The target was an AraC-type arabinose-binding/dimerisation domain-containing protein from Vibrio.

Target sequence: MLNDMHYAIQFEDKQFEYLSLTSRKPTLKHQLIYVVEGLVSVRLGKIEYAIAAGDTFWLPANCLSALSYFPNSRCKVVEASQRLSKPFPHQAGYVKPNSLVLSLLDKLSEVSSLSEHQQVLLTALQYELLEMHPNLQTTALSHKLSQWDSAGKDLSAEYQMVMRIKEAEKLRLSGKKDTDIAKALFAGNEQGYKMARLAVLGETLHR

Starting binder sequence: SAPERSLREGRQEFAAALIQFAIELLDGQIEAQRTSKSPEESKRRQAEIDAEARRRFDRIEAAYLKEKRRRE

A model of the two together, with the target as the first chain:
């Protein structure tokens, strides 16, 4: 029983050099996502929720979602198994963590994975997660991401390019060819599309 | 660790350079389409932009690969 609880809640400090996208699917585990640097976004229905640096977001299990980890982002993720028979919040949304939660997240980045020390910290954090009140109210940046348009000027040039590559990936997975994607999003410049794709998504360099 | 952080910083610098380059390339192609007086002029200007883009990319990639090898 204690071993099952030991594996039931986990911590990971994640660094993303390039854009990383998940497919739209129900989540398998509960997640608390704290963004240290950069941007993570969560697509829930028709709204793209921005989790900016300093934001904390709760994403419960069985939530139909797609995540985007923007280039040069860092986040701390606490995952809780559905096997925990605890009344975690069933709503997704932004969380205002208290000072204990923030301190636990900082300390979790410093301790060894799978250590007794980590397990004590995660157990304390589990109790704090039961007291959360997630709020799904959108932010200004969430509005800008949700209303993204290829001709839009509301995002930084870097974020605008990332969103352009996200849209290009959606088209590619739907079967569009590079020439069609370039016509739609890159002024017909296929080479420009390929270079932007490399910059945002990373490794397709040959040589 | 310092070596791992140094390699990560190099990859981040390369990615940042490529993103900025991609932005400039896209802006140049849009400007060529907007300001050309004919389809033939637009095609010629786009080809010139693409040729310059290839040279710049080669320089950026070479610099990155040289720096990556040095840090390893």
């Amino acid at each position: 029983m204690l071993n099952d609880m030991h594996y039931a809640i986990q911590f990971e400090d994640k660094q993303f050099e390039y854009l990383s996208l998940t497919s739209r699917k129900p989540t398998l585990k509960h997640q608390l996502i704290y963004v240290v640097e950069g941007l993570v976004s969560v697509r829930l229905g028709k709204i793209e929720y921005a989790i900016a640096a300093g934001d904390t977001f709760w994403l419960p299990a069985n939530c139909l979602s797609a995540l985007s980890y923007f280039p040069n982002s860092r986040c701390k993720v606490v995952e809780a198994s559905q096997r925990l028979s605890k009344p975690f919040p069933h709503q997704a949304g932004y969380v205002k963590p208290n000072s204990l939660v923030l301190s636990l997240l900082d300390k979790l980045s410093e301790v060894s994975s799978l250590s007794e020390h980590q397990q004590v910290l995660l157990t304390a954090l589990q109790y704090e997660l039961l007291e959360m009140h997630p709020n799904l109210q959108t932010t200004a940046l969430s509005h800008k991401l949700s209303q993204w348009d290829s001709a839009g000027k509301d995002l930084s040039a870097e974020y605008q390019m990332v969103m352009r590559i996200k849209e290009a990936e959606k088209l590619r997975l739907s079967g569009k060819k590079d020439t069609d994607i370039a016509k739609a999003l890159f002024a017909g410049n296929e080479q420009g599309y390929k270079m932007a794709r490399l910059a945002v998504l990373g490794e397709t360099l040959h040589r | 660790s310092a070596p791992e952080r140094s390699l990560r910083e190099g990859r981040q610098e390369f990615a940042a350079a490529l993103i900025q380059f991609a932005i400039e390339l896209l802006d140049g192609q849009i400007e060529a389409q907007r300001t050309s007086k004919s389809p033939e002029e637009s095609k010629r200007r786009q080809a010139e932009i693409d040729a310059e883009a290839r040279r710049r990319f080669d320089r950026i990639e070479a610099a990155y690969l040289k720096e990556k090898r040095r840090r390893e």

All structures and shifts in binding described here were computed, and none was measured.

## Variant 1: F57I and E61V

With F57I and E61V in the binder's second helix, affinity for the target was predicted to fall sharply. F57 had rested against target M195 and L198, while E61 only grazed target L205 and R207. The variant could not be placed reliably on the target. Loss of the aromatic ring from a hydrophobic patch was a plausible cause, but the two changes were not separated.

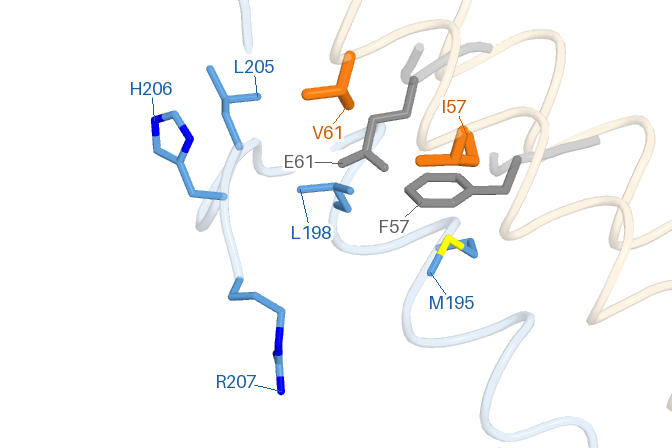
F57I and E61V near target M195, L198, L205, H206 and R207, with old side chains in gray, new ones in orange and target residues in blue. In every panel, a dashed line is a polar contact in that particular model; only those that persist from model to model count as bonds in the text.

## Variant 2: I19L

Under I19L, the modelled interaction was strongly favored. In the binder's first helix, I19 had touched target E158, A199 and V200. Leucine kept E158 and A199 and reached M161 in place of V200. Elsewhere, binder F14 gained contact with target L198, and binder Q29 with target A187. Moving the branch point away from the backbone probably improved the fit without adding bulk. This variant became the parent sequence.

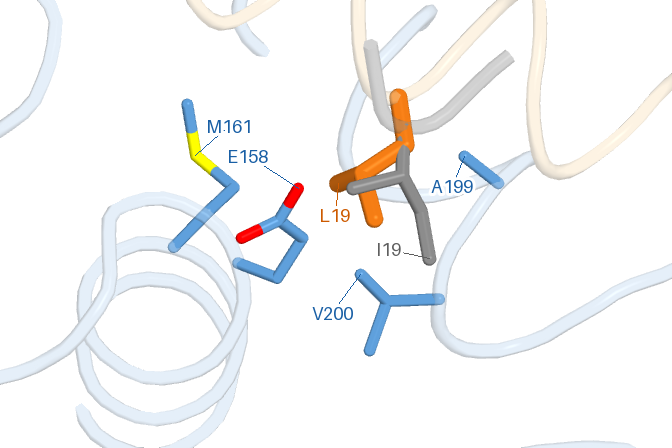
I19L beside target E158, M161, A199 and V200.

## Variant 3: L19E

Much weaker binding was computed for L19E. Leucine had been seated among target E158, M161 and A199, whereas no dependable arrangement of the complex emerged with glutamate. A carboxylate would probably be poorly solvated among the nonpolar side chains and repelled by E158. The parent sequence kept L19.

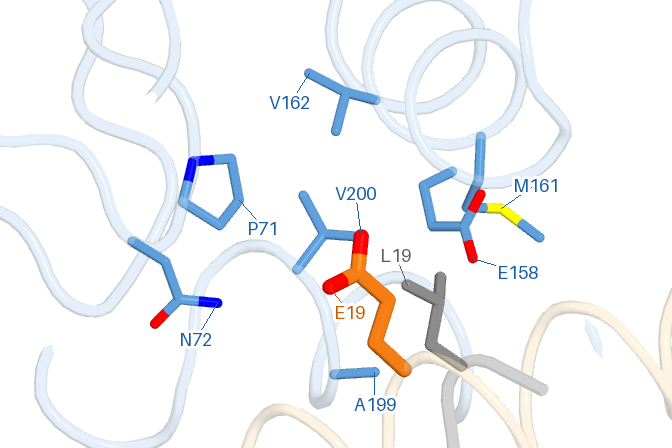
L19E with target P71, N72, E158, M161, V162, A199 and V200.

## Variant 4: P3K and L18V

P3K and L18V, when placed in the parent sequence, shifted predicted binding favorably. Binder position 3, at the start of the first helix, had no lasting contact with the target as either residue. L18 had lain against target L198 and A199, and the shorter valine met M195 and A199. Valine may have fitted this surface better, or removing proline may have helped the helix, but neither change was tested alone. Both were carried forward.

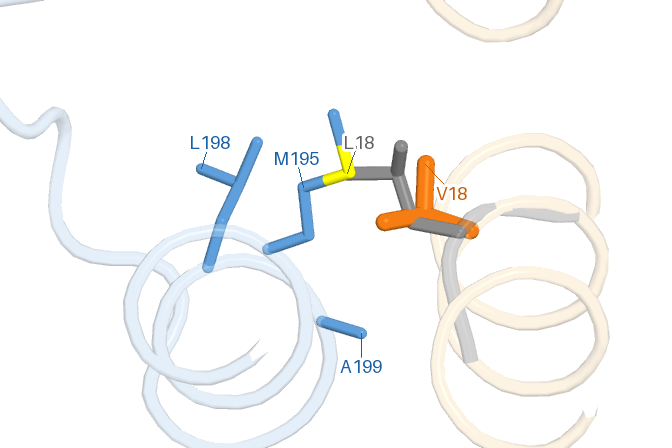
L18V beside target M195, L198 and A199.

## Variant 5: F14M and L19F

Together, F14M and L19F greatly weakened predicted binding. Binder F14 had covered target L198, and binder L19 had met target E158, M161 and A199. The variant's position on the target was too uncertain to assign new contacts. An aromatic ring may have been too bulky at position 19, although losing the ring at position 14 could also have mattered. Neither change was kept.

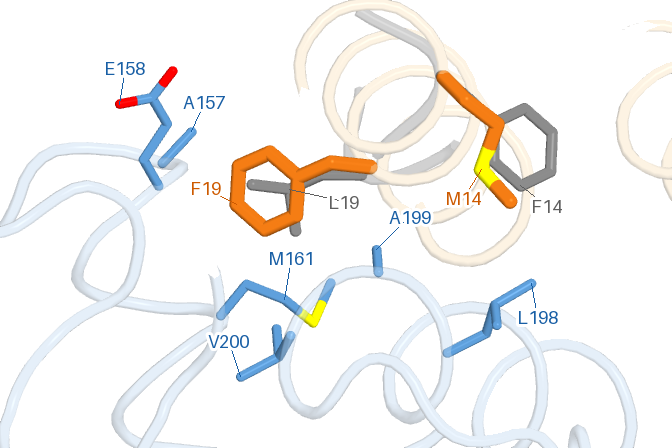
L19F and F14M with target A157, E158, M161, L198, A199 and V200.

## Variant 6: K3R

The expected effect of K3R was that binding got neither stronger nor weaker. Neither lysine nor arginine made a persistent contact with the target, consistent with an exchange of positive side chains outside the interface. K3 stayed.

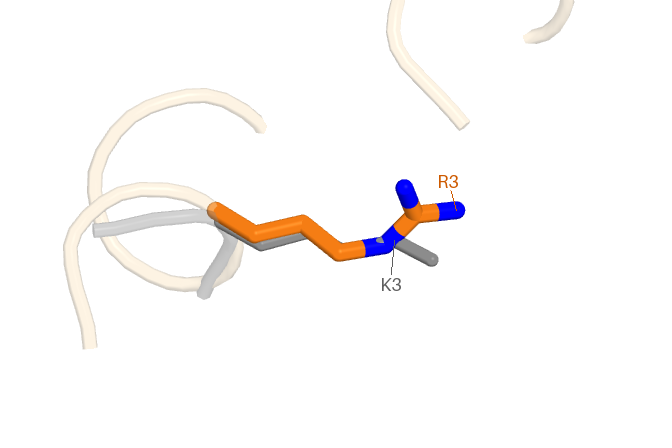
K3R, with no target residue close enough to be drawn.

## Variant 7: E61F

With E61F, predicted affinity stayed about where it was. In the parent sequence, binder E61 formed a salt bridge with target R207, while phenylalanine found no steady partner. The bridge apparently contributed little, as is common for charge pairs exposed to water. The change was not adopted.

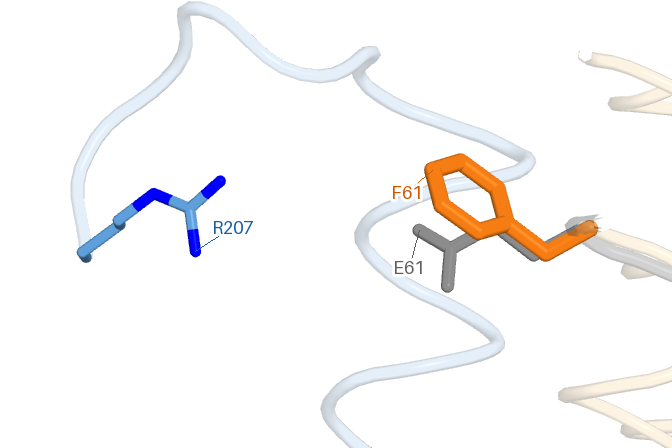
E61F near target R207.

## Variant 8: I23F and F57E

In the variant carrying I23F and F57E, the computed interaction was heavily disfavored. Binder I23 had contacted target A157 and M161, and binder F57 had lain against target M195, L198 and R207. No trustworthy model of the new complex was obtained. Crowding at position 23 or a charge against the hydrophobic patch at position 57 could each have been responsible. Both changes were dropped.

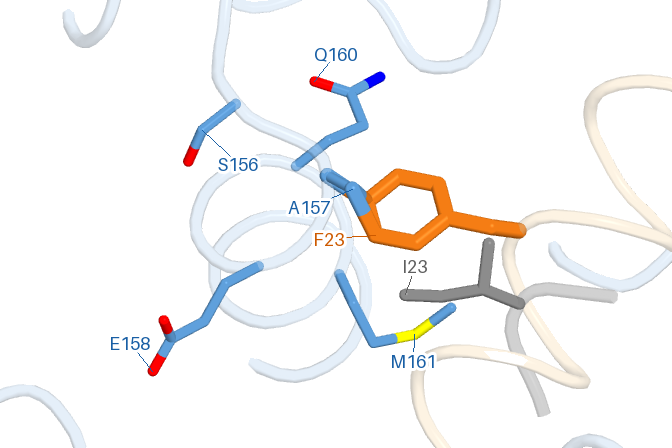
I23F beside target S156, A157, E158, Q160 and M161.

## Variant 9: R11H

For R11H, the computation gave far weaker binding. R11, in the binder's first helix, had formed a salt bridge with E17 in a target loop. Histidine touched and hydrogen-bonded to both target E17 and Y18, but binder R8 lost its contact with E17, and binder Q12 its hydrogen bond to target N72. The shorter, mostly neutral histidine probably could not replace arginine's reach and charge, despite its new contacts. R11 was retained.

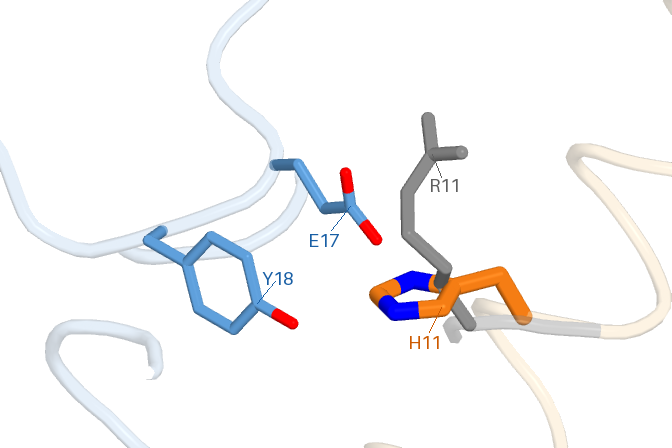
R11H beside target E17 and Y18.

## Variant 10: D58Q

Introducing D58Q into the parent sequence left predicted binding essentially unchanged. D58, in the binder's second helix, had paired with target R207, whereas glutamine held no regular contact. Binder F14 and Y64 gained contact with target L205, and binder L25 with target N189. Either these gains offset the lost salt bridge or none of them mattered much. D58 stayed.

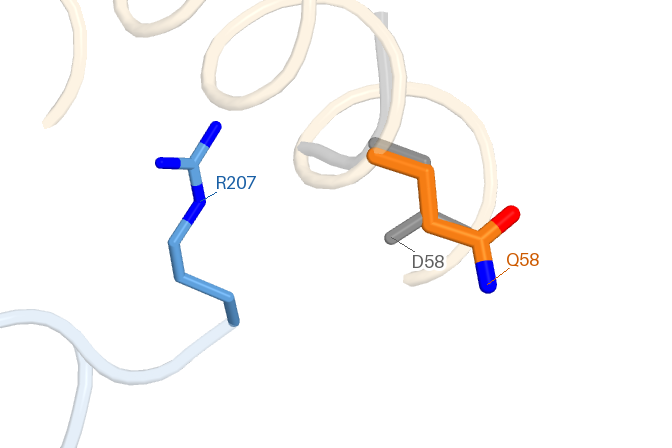
D58Q near target R207.

## Variant 11: F21L

F21L improved modelled binding. Both side chains leaned on target M195 from the binder's first helix, but with leucine present, binder L25 and R54 also came against target Q191. The smaller residue may have preserved the hydrophobic contact while letting both binder helices settle onto the target helix. This variant became the parent sequence.

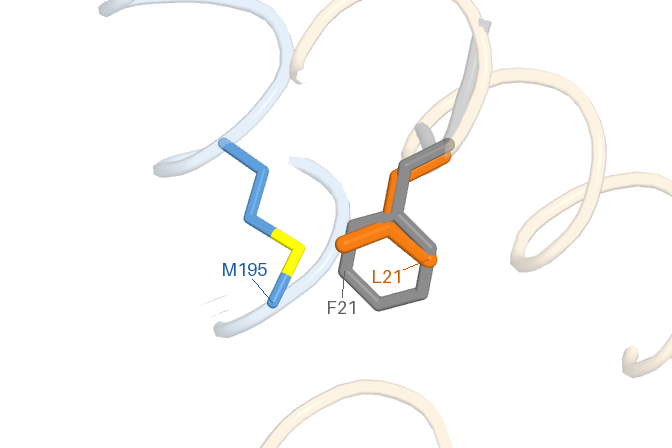
F21L beside target M195.

## Variant 12: Q12L

Q12L was expected to make binding neither appreciably stronger nor weaker. Binder Q12 had hydrogen-bonded to N72 on a target strand, and leucine, whose side chain cannot make that bond, only brushed it. The bond therefore seemed dispensable. The change was not kept.

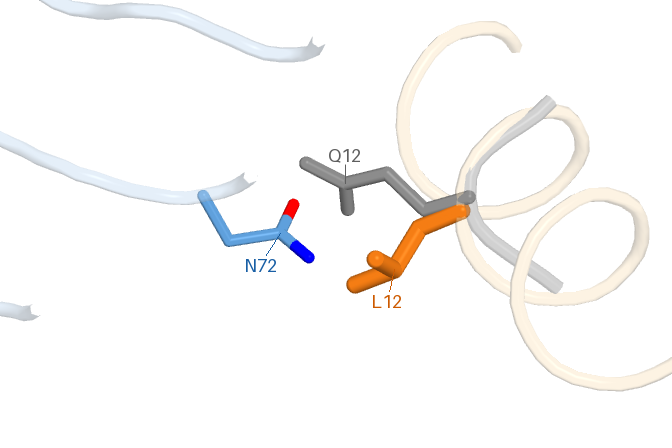
Q12L near target N72.

## Variant 13: L19R

With L19R, affinity was predicted to drop steeply. Arginine lay along target E158 and formed a salt bridge with it, but gave up leucine's contacts with target M161 and A199. The new charge pair apparently could not make up for the lost nonpolar fit. L19 remained.

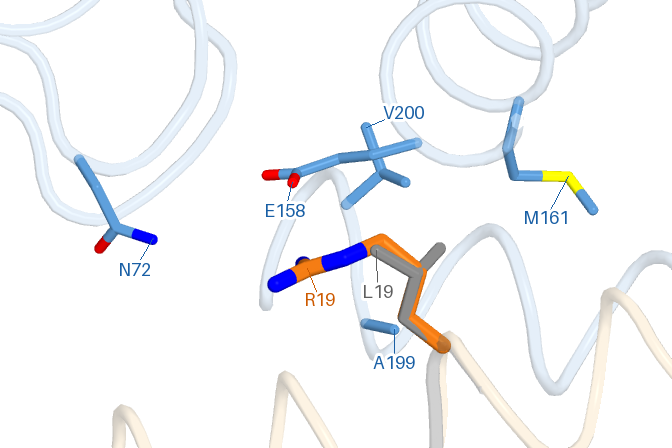
L19R with target N72, E158, M161, A199 and V200.

## Variant 14: Q12H

Under Q12H, the modelled interaction was largely unaffected. Histidine took over glutamine's hydrogen bond to target N72, so one polar side chain seemed to stand in for the other. The parent sequence kept Q12.

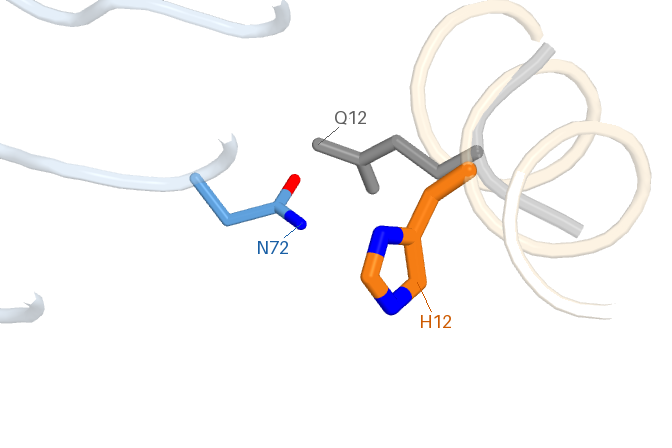
Q12H near target N72.

## Variant 15: Q12R

Roughly unaltered binding was computed for Q12R. Arginine kept the hydrogen bond to target N72, lay against that residue and added a salt bridge to target E37, while binder R54 lost its packing against target Q191. Together with the leucine and histidine variants, this suggested that contacts from position 12 counted for little. The change was not adopted.

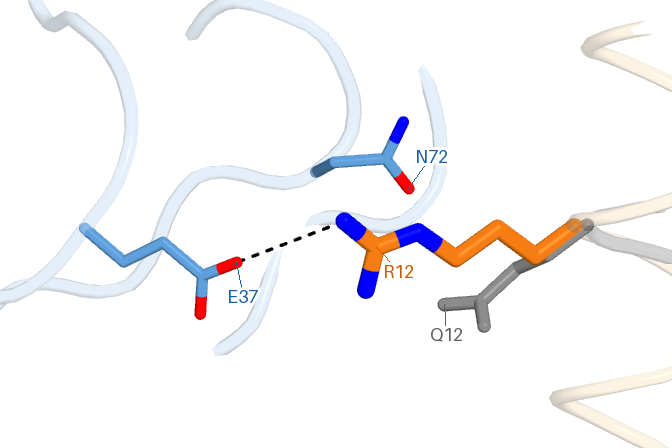
Q12R near target E37 and N72.

## The best design

The best design was variant 11, which carried P3K, L18V, I19L and F21L. It was predicted to bind far better than the starting sequence, with a confidently modelled interface.

Final binder sequence: SAKERSLREGRQEFAAAVLQLAIELLDGQIEAQRTSKSPEESKRRQAEIDAEARRRFDRIEAAYLKEKRRRE

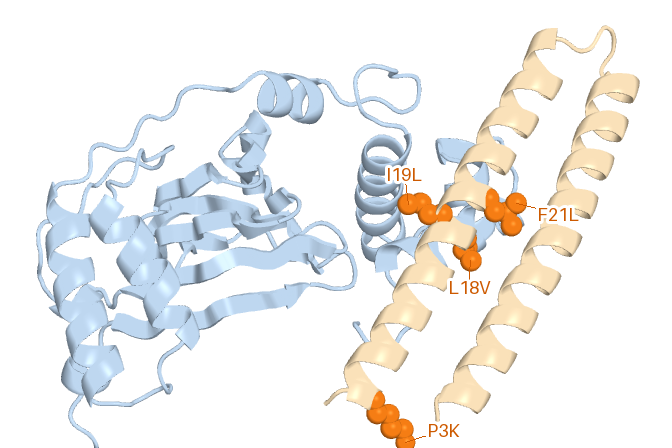
The whole final complex, with the target in pale blue, the binder in pale orange and side chains that differ from the start as orange spheres.

## What the predictions favored

The predictions favored a first helix that laid small and medium aliphatic side chains against the target's helical surface around M161, M195 and A199. Binder position 19 gave the clearest preference: leucine did far better than isoleucine, glutamate or arginine. Leucine was also preferred to phenylalanine at position 21, while valine at position 18 was supported only together with P3K. Variants that put phenylalanine at 19 or 23, or removed it from 14 or 57, fared poorly, although all were double changes.

In the final model, binder A15, A22, I23, L25 and L26 completed the nonpolar face, and binder Q29, Q33, D50 and R54 met the target around A187, N189 and Q191. Their individual contributions were not tested.

Among the polar positions tested, binder R11, opposite target E17, mattered most, with arginine strongly preferred to histidine. Binder positions 12, 58 and 61 tolerated single changes without benefit. Overall, the predictions favored keeping R11 and the rings of F14 and F57 against target L198, fitting leucines at 19 and 21, and avoiding charge or added bulk in the middle of the nonpolar face, even where a salt bridge was available.